Q: The target is the bacterial endoribonuclease HigB, and the binder is a nanobody.

Target sequence: MAFAKIKHRGLKEVFIKGRSSRIGYQYQANATRILDFLDVIHELEDCNGYRDFHSLKGNRKGQYAMSVSGNYRIVFTYRDGDVTIEDFADYH

Starting design: QLQLVESGGGLVQAGGSLRLSCTASGSADGMGWFRQGPGKEREFVAYIVLRSGSLYYADSVKGRFTISRDNAKNTLYLQMNSLKSEDTAVYYCAAHLYSRGRTRVWGKGTRVTVSS

Predicted starting complex, target first:
């Protein structure tokens, strides 16, 4: 496993089992695709251009996001070649 | 030691097509294409996770570019259609060996210039 930690239980279940009752079924395919991408791509700059990848500001400074859908994001950090999945967040 | 050799770059008119090739000397867990335009950061273009067959495309190329692989020739392709001036870049093949300590290998790149 390339992830240092997956802090969201639903995303952990999606990554390990391919499904979770904690993630809406309509998001699980995209969430799986993003997690599989992050598991393989271990350089932060390699995420540029994929799923609205961007750095976050304010109280999430130092964190990054990728769009699962128009409203939901996977939030993660990157340190020393390791990705930590921080949250599955609804942004409006 | 895994080596990647790209080919197929060149000068093409906007609206035109090119096909890039990348031949690998061995196996990998994933392979893909990245690009760096003049004065820009390197960005993701397209990728295949080989264990699952999952395909990934950058937002800006989805619907215009198609990534594929010929396993018999150990060759990765990028079919680029409906080319735009914004696609002008050096295109790099990359391979990831995440099961072997997360090693990444880059090709030397092939230049694509899209003229208007």
């Amino acid at each position: 496993m390339a992830f240092a930690k997956i802090k969201h239980r639903g995303l952990k279940e999606v990554f390990i089992k391919g499904r979770s009752s904690r993630i809406g079924y309509q998001y699980q395919a995209n969430a799986t695709r993003i997690l599989d991408f992050l598991d393989v791509i271990h350089e932060l700059e390699d995420c540029n251009g994929y799923r609205d990848f961007h750095s976050l500001k304010g109280n999430r400074k130092g964190q990054y996001a990728m769009s699962v859908s128009g409203n939901y994001r996977i939030v993660f950090t990157y340190r020393d070649g390791d990705v930590t999945i921080e949250d599955f967040a609804d942004y409006h | 030691q895994l080596q990647l050799v790209e080919s197929g770059g060149g000068l093409v008119q906007a609206g035109g097509s090119l096909r890039l090739s990348c031949t690998a000397s061995g196996s990998a867990d994933g392979m893909g294409w990245f690009r760096q335009g003049p004065g820009k950061e390197r960005e993701f273009v397209a990728y295949i996770v080989l264990r699952s067959g999952s395909l990934y495309y950058a937002d800006s190329v989805k619907g215009r570019f198609t990534i594929s692989r010929d396993n018999a020739k150990n060759t990765l392709y990028l079919q680029m259609n409906s080319l735009k001036s914004e696609d002008t870049a050096v295109y790099y093949c990359a391979a990831h060996l995440y099961s072997r300590g997360r090693t990444r290998v880059w090709g030397k790149g092939t230049r694509v210039t899209v003229s208007s």

How does this design sit on HigB?

A: All structures and outcomes here are computational predictions, not experimental measurements. Residues are numbered sequentially along each chain, not by an antibody scheme.

The nanobody covers a patch of helices and loops. Its Phe44 and Tyr56 rest against target Phe37 and Tyr50, while the backbones of its Phe44 and Asp59 hydrogen-bond to those of target Asn48 and Gly49. Binder Arg42 and Arg104 form salt bridges with acidic target side chains.

Q: The first trial changes binder Tyr47 to Val and Arg104 to Tyr. What happens?

A: Tyr47 grazes target Val40, while Arg104 lies against target His42 and Glu43 and forms salt bridges with Glu43 and Asp46. The variant is far less likely to bind, by the model. It cannot be placed reliably, so its contacts are unknown. Lost charge pairing may contribute, but the edits cannot be separated. The start remains the working design.

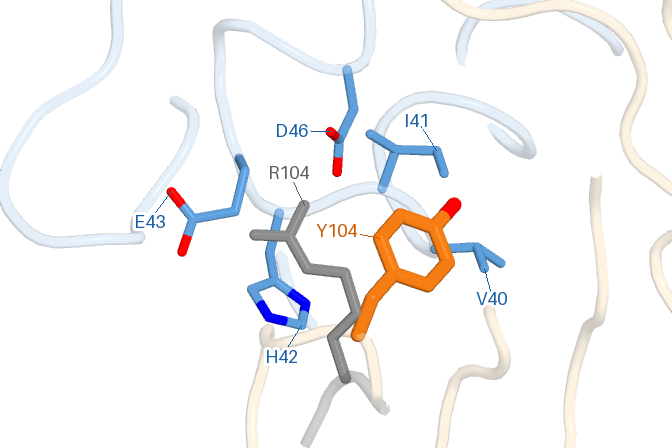
Arg104 to Tyr is laid onto the earlier pose, with the old side chain gray, the new one orange, and target residues including His42, Glu43 and Asp46 blue. Throughout, dashed lines are the polar contacts of just the one model drawn; the text counts only contacts that most of the models share.

Q: What about Arg104 to Met alone?

A: This replaces the partner of target Glu43 and Asp46, and the modelled interaction gets weaker. Methionine only brushes target Ile41 and Asp46. Binder His96 gains a hydrogen bond to the backbone of target Val40, apparently too little to replace the salt bridges.

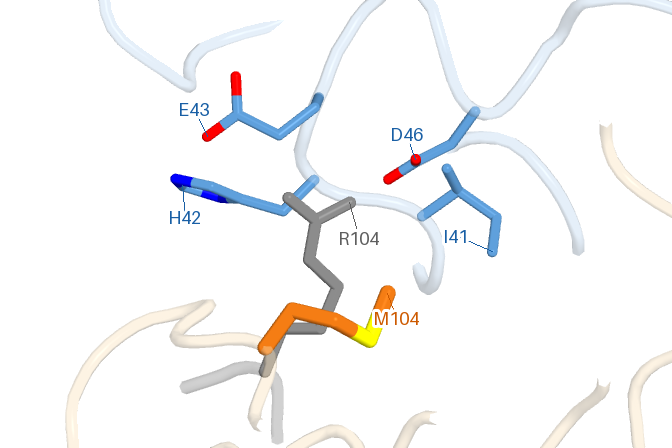
Arg104 to Met is shown with target Ile41, His42, Glu43 and Asp46.

Q: And Tyr56 to Phe with Arg104 to Lys?

A: Tyr56 touches target Arg33, Phe37 and Tyr50, and Arg104 pairs with the two acids. This variant is predicted to bind more tightly and becomes the working design. Phenylalanine stays against target Arg33 and Phe37 but trades Tyr50 for Asp36. Lysine keeps both salt bridges without arginine's packing, and binder Arg102 loses a backbone hydrogen bond to target His42. The ring may fit better without its hydroxyl, though this trial isolates neither edit.

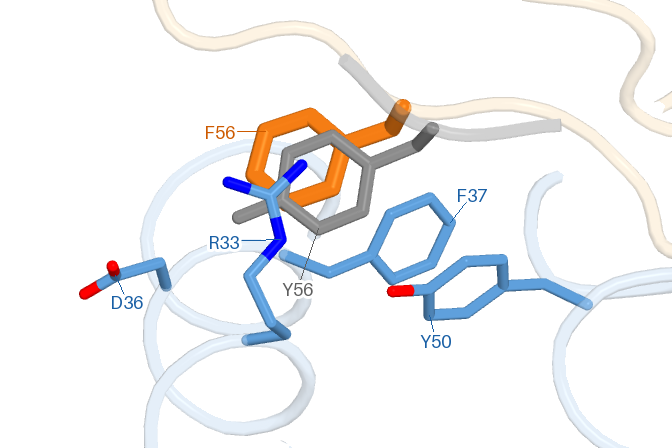
Tyr56 to Phe appears among target Arg33, Asp36, Phe37 and Tyr50.

Q: What does Ser54 to Gln do?

A: Ser54 has no consistent contact with HigB. The calculation favors the edit, so it is carried forward. Glutamine lies against target Asp36 and hydrogen-bonds to it, probably because its longer side chain spans a gap that serine cannot.

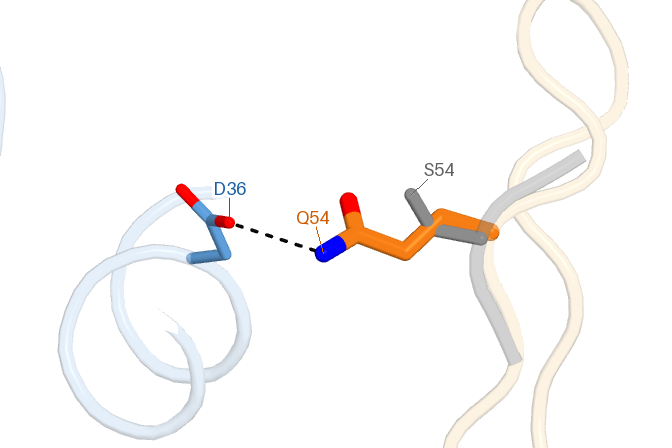
Ser54 to Gln is drawn beside target Asp36.

Q: How does Val49 to Lys fare alongside Lys104 to Leu?

A: Val49 rests on target Val40, and Lys104 pairs with target Glu43 and Asp46. Predicted binding is much weaker. Lys49 still touches Val40, but leucine merely skims Asp46. The missing salt bridges are a likely cause, although the charge added at 49 may also cost something.

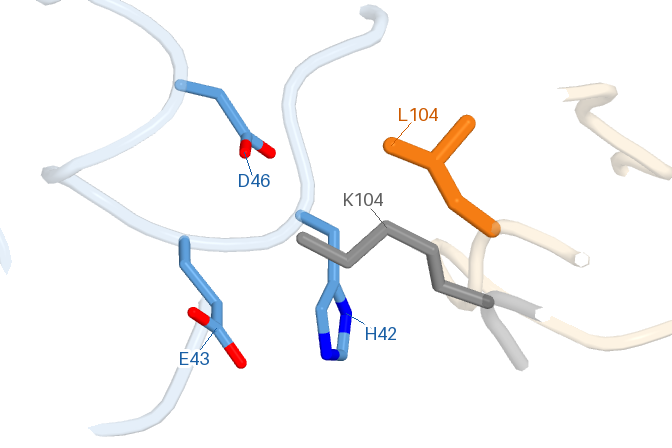
Lys104 to Leu is shown with target His42, Glu43 and Asp46.

Q: And Lys104 to His?

A: Lysine's links to the same two acids are at stake. The modelled interaction gets far weaker. Histidine touches target Glu43 but forms neither salt bridge, plausibly because it is shorter and mostly uncharged at neutral pH.

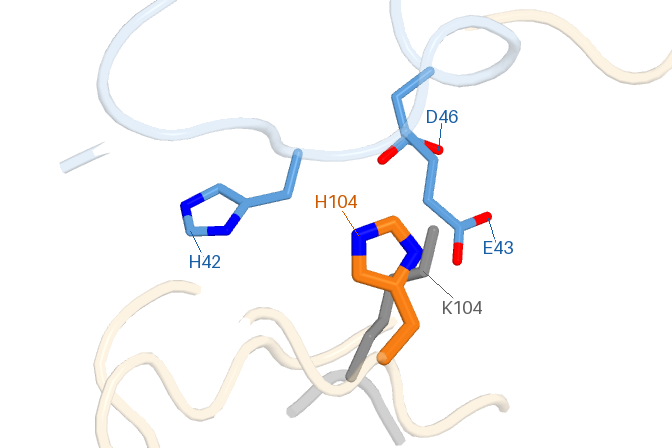
Lys104 to His appears beside target His42, Glu43 and Asp46.

Q: What about Lys104 to Arg?

A: Lysine bridges to target Glu43 and Asp46, with little other contact. Arginine is predicted to bind more tightly, and joins Gln54 and Phe56 in the working design. It holds both salt bridges and also lies against target His42 and Glu43, so its broad, flat charged group probably supplies packing as well as attraction. Binder Arg42 gains a salt bridge to target Glu43 and a backbone hydrogen bond to target Glu45, although binder Glu41 now sits near the like charge of Glu45.

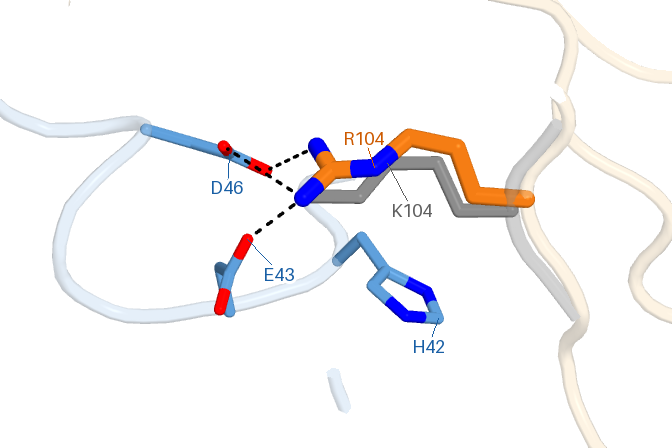
Lys104 to Arg is drawn with target His42, Glu43 and Asp46.

Q: What comes of Gln54 to Arg with Thr103 to Asn?

A: Gln54 hydrogen-bonds to target Asp36, and Thr103 grazes target His42. The pair is disfavored by the calculation. Arg54 forms a salt bridge with Asp36 and Asn103 still grazes His42, but binder His96 and Tyr98 lose their hydrogen bonds to the backbone of target Val40. Those losses may outweigh the new bridge, whichever edit causes them.

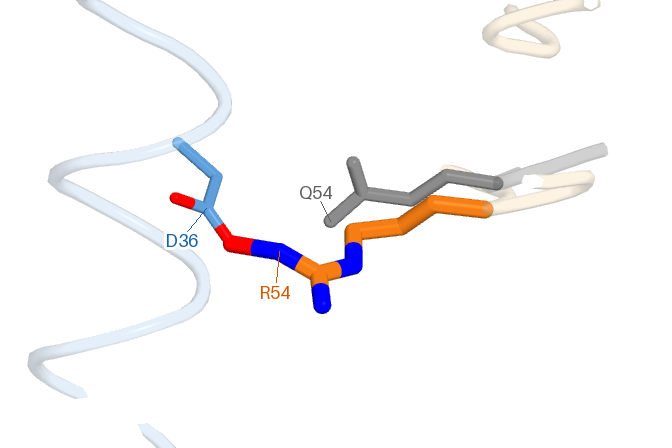
Gln54 to Arg is shown next to target Asp36.

Q: What does Arg104 to Tyr do by itself?

A: Arginine contacts target His42 and both neighboring acids. By the model, the variant is much less likely to bind, and no dependable structure of the complex emerges. A rigid, neutral ring presumably suits this acidic spot poorly.

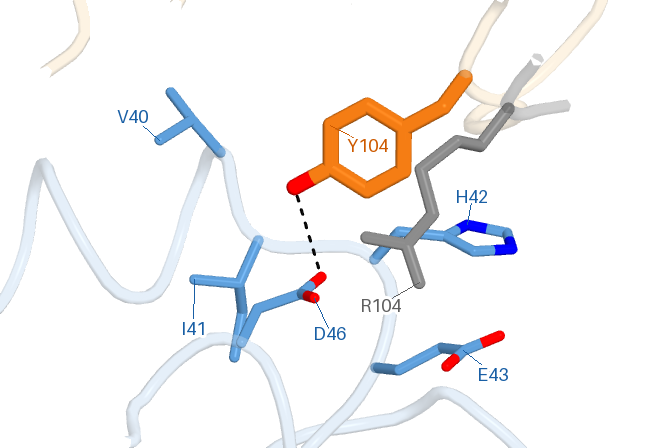
Arg104 to Tyr appears with target residues including His42, Glu43 and Asp46.

Q: And Tyr47 to Arg?

A: In the working design, Tyr47 rests on target Val40. The calculation strongly disfavors the edit and yields no reliable placement. There are no contacts to explain this, though a charged group may be a poor neighbor for nonpolar valine.

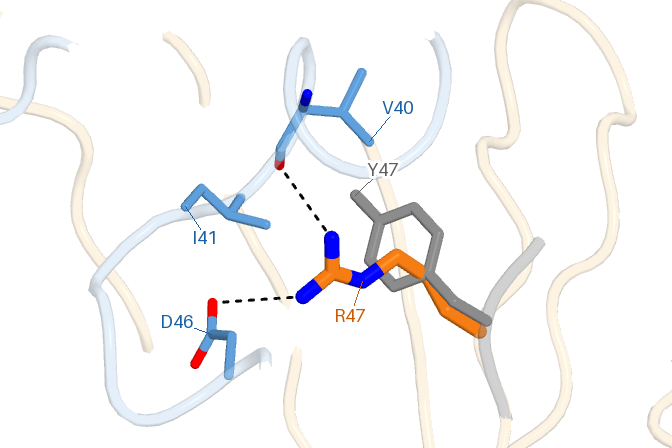
Tyr47 to Arg is drawn with target Val40, Ile41 and Asp46.

Q: How does Phe56 to Tyr fare?

A: Phe56 lies against target Arg33, Asp36 and Phe37. With tyrosine, the design is predicted to bind far more weakly. The ring exchanges target Asp36 for Tyr50, binder Gln54 loses its hydrogen bond to Asp36, and binder Tyr47 leaves target Val40. One hydroxyl seems to shift the ring and unsettle its neighbors, which supports a role for Phe56 in the earlier paired gain.

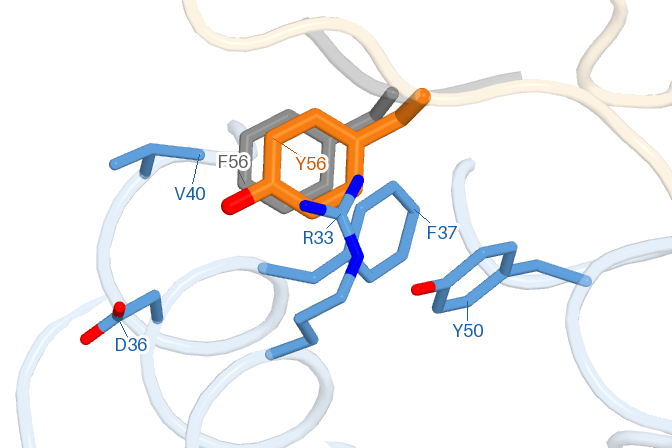
Phe56 to Tyr is shown among target Arg33, Asp36, Phe37 and Tyr50.

Q: What about Arg104 to Asn?

A: Arginine touches target His42 and bridges to Glu43 and Asp46. The modelled interaction weakens. Asparagine hydrogen-bonds to His42 and Glu43, which may partly offset the missing salt bridges. Binder His96 and Tyr98 also lose their hydrogen bonds to target Val40.

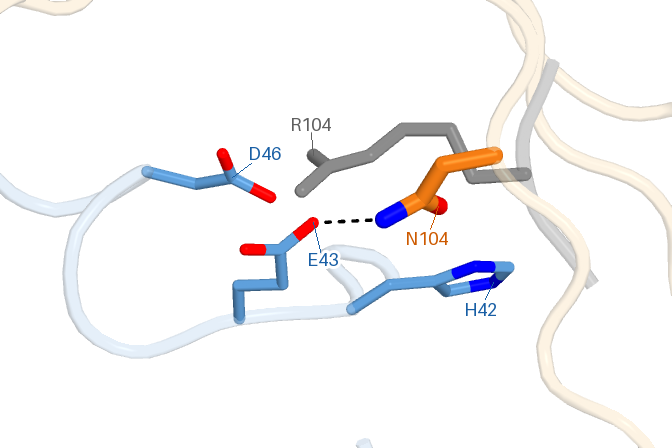
Arg104 to Asn appears beside target His42, Glu43 and Asp46.

Q: And Phe56 to Leu?

A: The ring spans target Arg33, Asp36 and Phe37. Leucine makes binding less likely, by the model. It reaches Arg33 and Phe37 but not Asp36, and binder Gln54 and Leu55 lose their hydrogen bonds to the target. Despite a new salt bridge from binder Arg51 to target Asp39, the smaller side chain seems to fit less well.

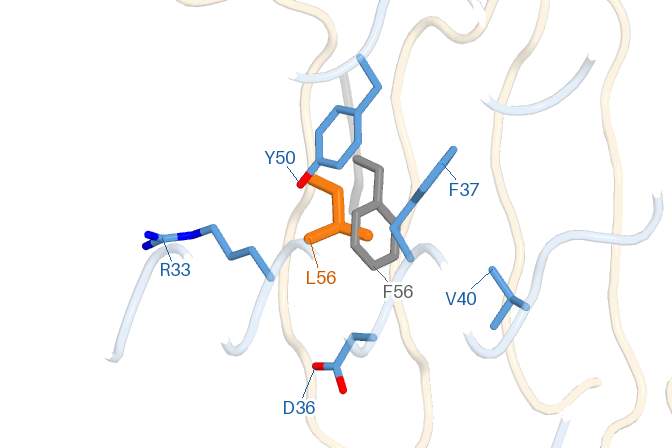
Phe56 to Leu is drawn among target Arg33, Asp36, Phe37 and Tyr50.

Q: What happens with Arg104 to Leu?

A: Arginine again starts out paired with target Glu43 and Asp46. Predicted binding falls sharply. Leucine hardly reaches Asp46, and binder Arg42 also loses its salt bridge to target Glu43. A hydrocarbon side chain likely leaves these acids poorly compensated.

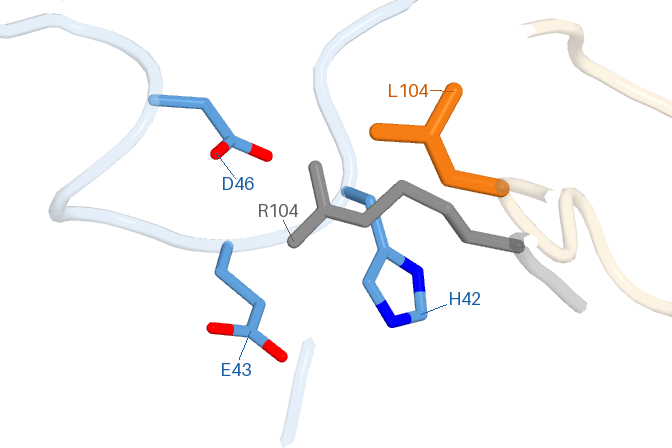
Arg104 to Leu is shown with target His42, Glu43 and Asp46.

Q: And with Phe56 to Ser?

A: This removes the ring that covers target Arg33, Asp36 and Phe37. The variant is predicted to bind more weakly. Serine instead touches and hydrogen-bonds to target Tyr50, while binder Tyr47 and Val49 pick up contacts with target Phe37 and Asp36, respectively. These probably replace only part of the ring's packing.

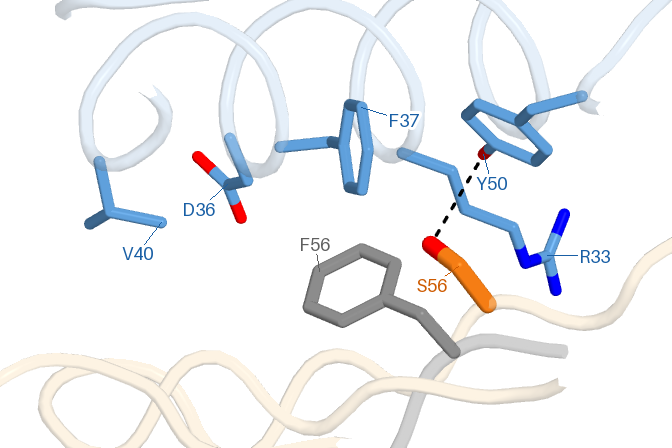
Phe56 to Ser appears among target Arg33, Asp36, Phe37 and Tyr50.

Q: What does Gln54 to His do?

A: Glutamine touches and hydrogen-bonds to target Asp36. The edit is heavily disfavored by the calculation. Histidine makes only glancing contact with target Arg33 and Asp36, suggesting that its stiff ring cannot put a hydrogen-bond donor where glutamine does.

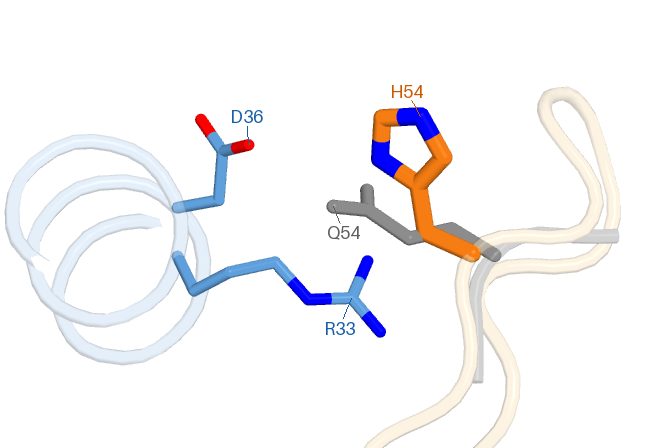
Gln54 to His is drawn beside target Arg33 and Asp36.

Q: How about Thr103 to Tyr?

A: Threonine just brushes target His42. The modelled interaction is essentially unchanged, and the working design keeps Thr103. Tyrosine makes the same faint contact, so this side chain probably contributes little to the interface.

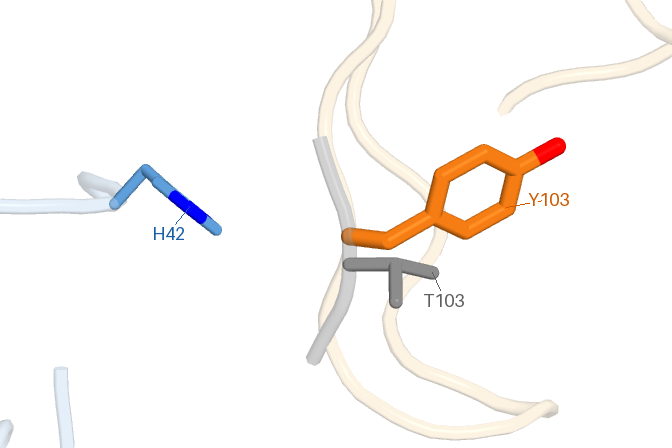
Thr103 to Tyr is shown next to target His42.

Q: And Gln54 to Asn with Arg102 to Tyr?

A: Gln54 hydrogen-bonds to target Asp36. Arg102 rests on target Met1, hydrogen-bonds to its backbone, and uses its own backbone to bond with target His42. Together the edits make the modelled interaction much weaker. Asparagine, one carbon shorter than glutamine, only grazes target Arg33 and Asp36, while tyrosine lies against target His42 and Glu43 without arginine's hydrogen bonds. Either loss could be responsible.

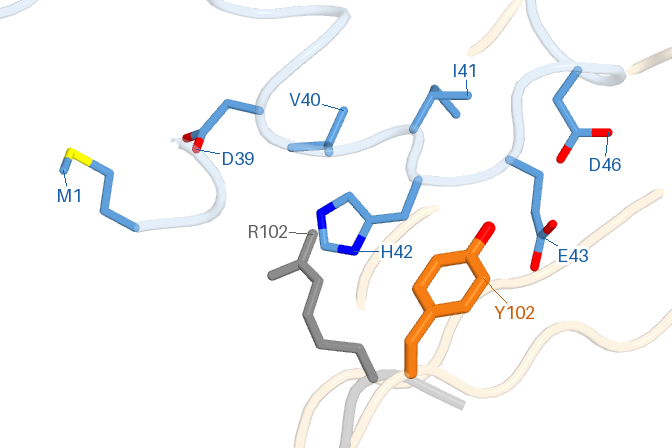
Arg102 to Tyr appears with target residues including Met1, His42 and Glu43.

Q: What about Phe56 to Asn with Arg102 to Glu?

A: Phe56 covers target Arg33, Asp36 and Phe37, and Arg102 engages target Met1 and His42. The model finds this variant far less likely to bind and cannot settle on a placement. Removing the ring and adding negative charge near an acidic surface are both plausible causes, but neither is isolated.

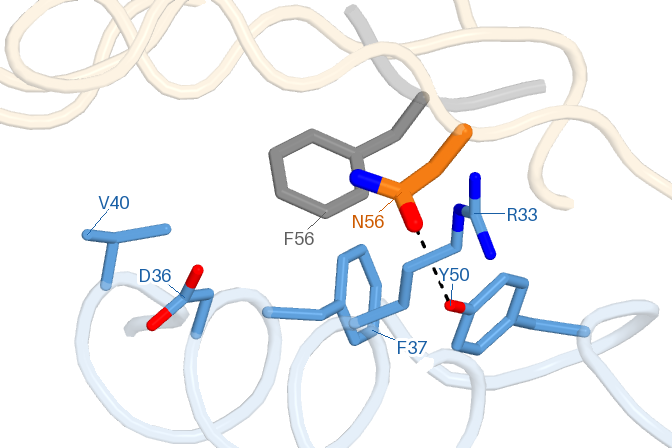
Phe56 to Asn is drawn with target Arg33, Asp36, Phe37 and Tyr50.

Q: Which design comes out best overall?

A: The one carrying Ser54 to Gln and Tyr56 to Phe, with arginine back at 104. It is predicted to bind far more tightly than the start, and its interface is modelled with confidence.

Its sequence: QLQLVESGGGLVQAGGSLRLSCTASGSADGMGWFRQGPGKEREFVAYIVLRSGQLFYADSVKGRFTISRDNAKNTLYLQMNSLKSEDTAVYYCAAHLYSRGRTRVWGKGTRVTVSS

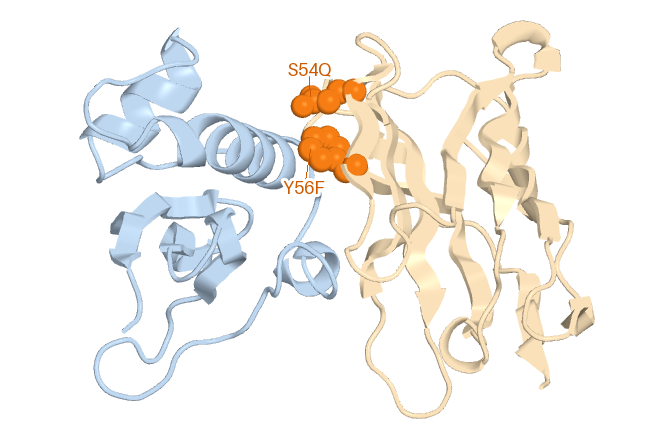
The whole complex shows HigB in pale blue and the nanobody in pale orange, with the side chains that differ from the start as orange spheres.

Q: What does this target want from a binder?

A: The predictions favor a long, positive side chain at binder position 104, facing target Glu43 and Asp46, with arginine ahead of lysine. At 56 they favor phenylalanine against target Arg33, Asp36 and Phe37, and at 54 glutamine, which can reach Asp36 with a hydrogen bond.

Around these, the best design keeps Tyr47 and Val49 on target Val40 and Arg102 on target Met1, though 49 and 102 are never edited alone. Binder Arg42, Phe44, Asp59, His96 and Tyr98 also make contacts, but no trial varies them. Position 103 accepts threonine or tyrosine.

The predictions argue against neutral residues at 104, especially leucine, histidine or tyrosine, and against an added hydroxyl or a smaller side chain at 56. They also disfavor histidine at 54 and arginine at 47: acidic as this site is, extra positive charge is not favored everywhere.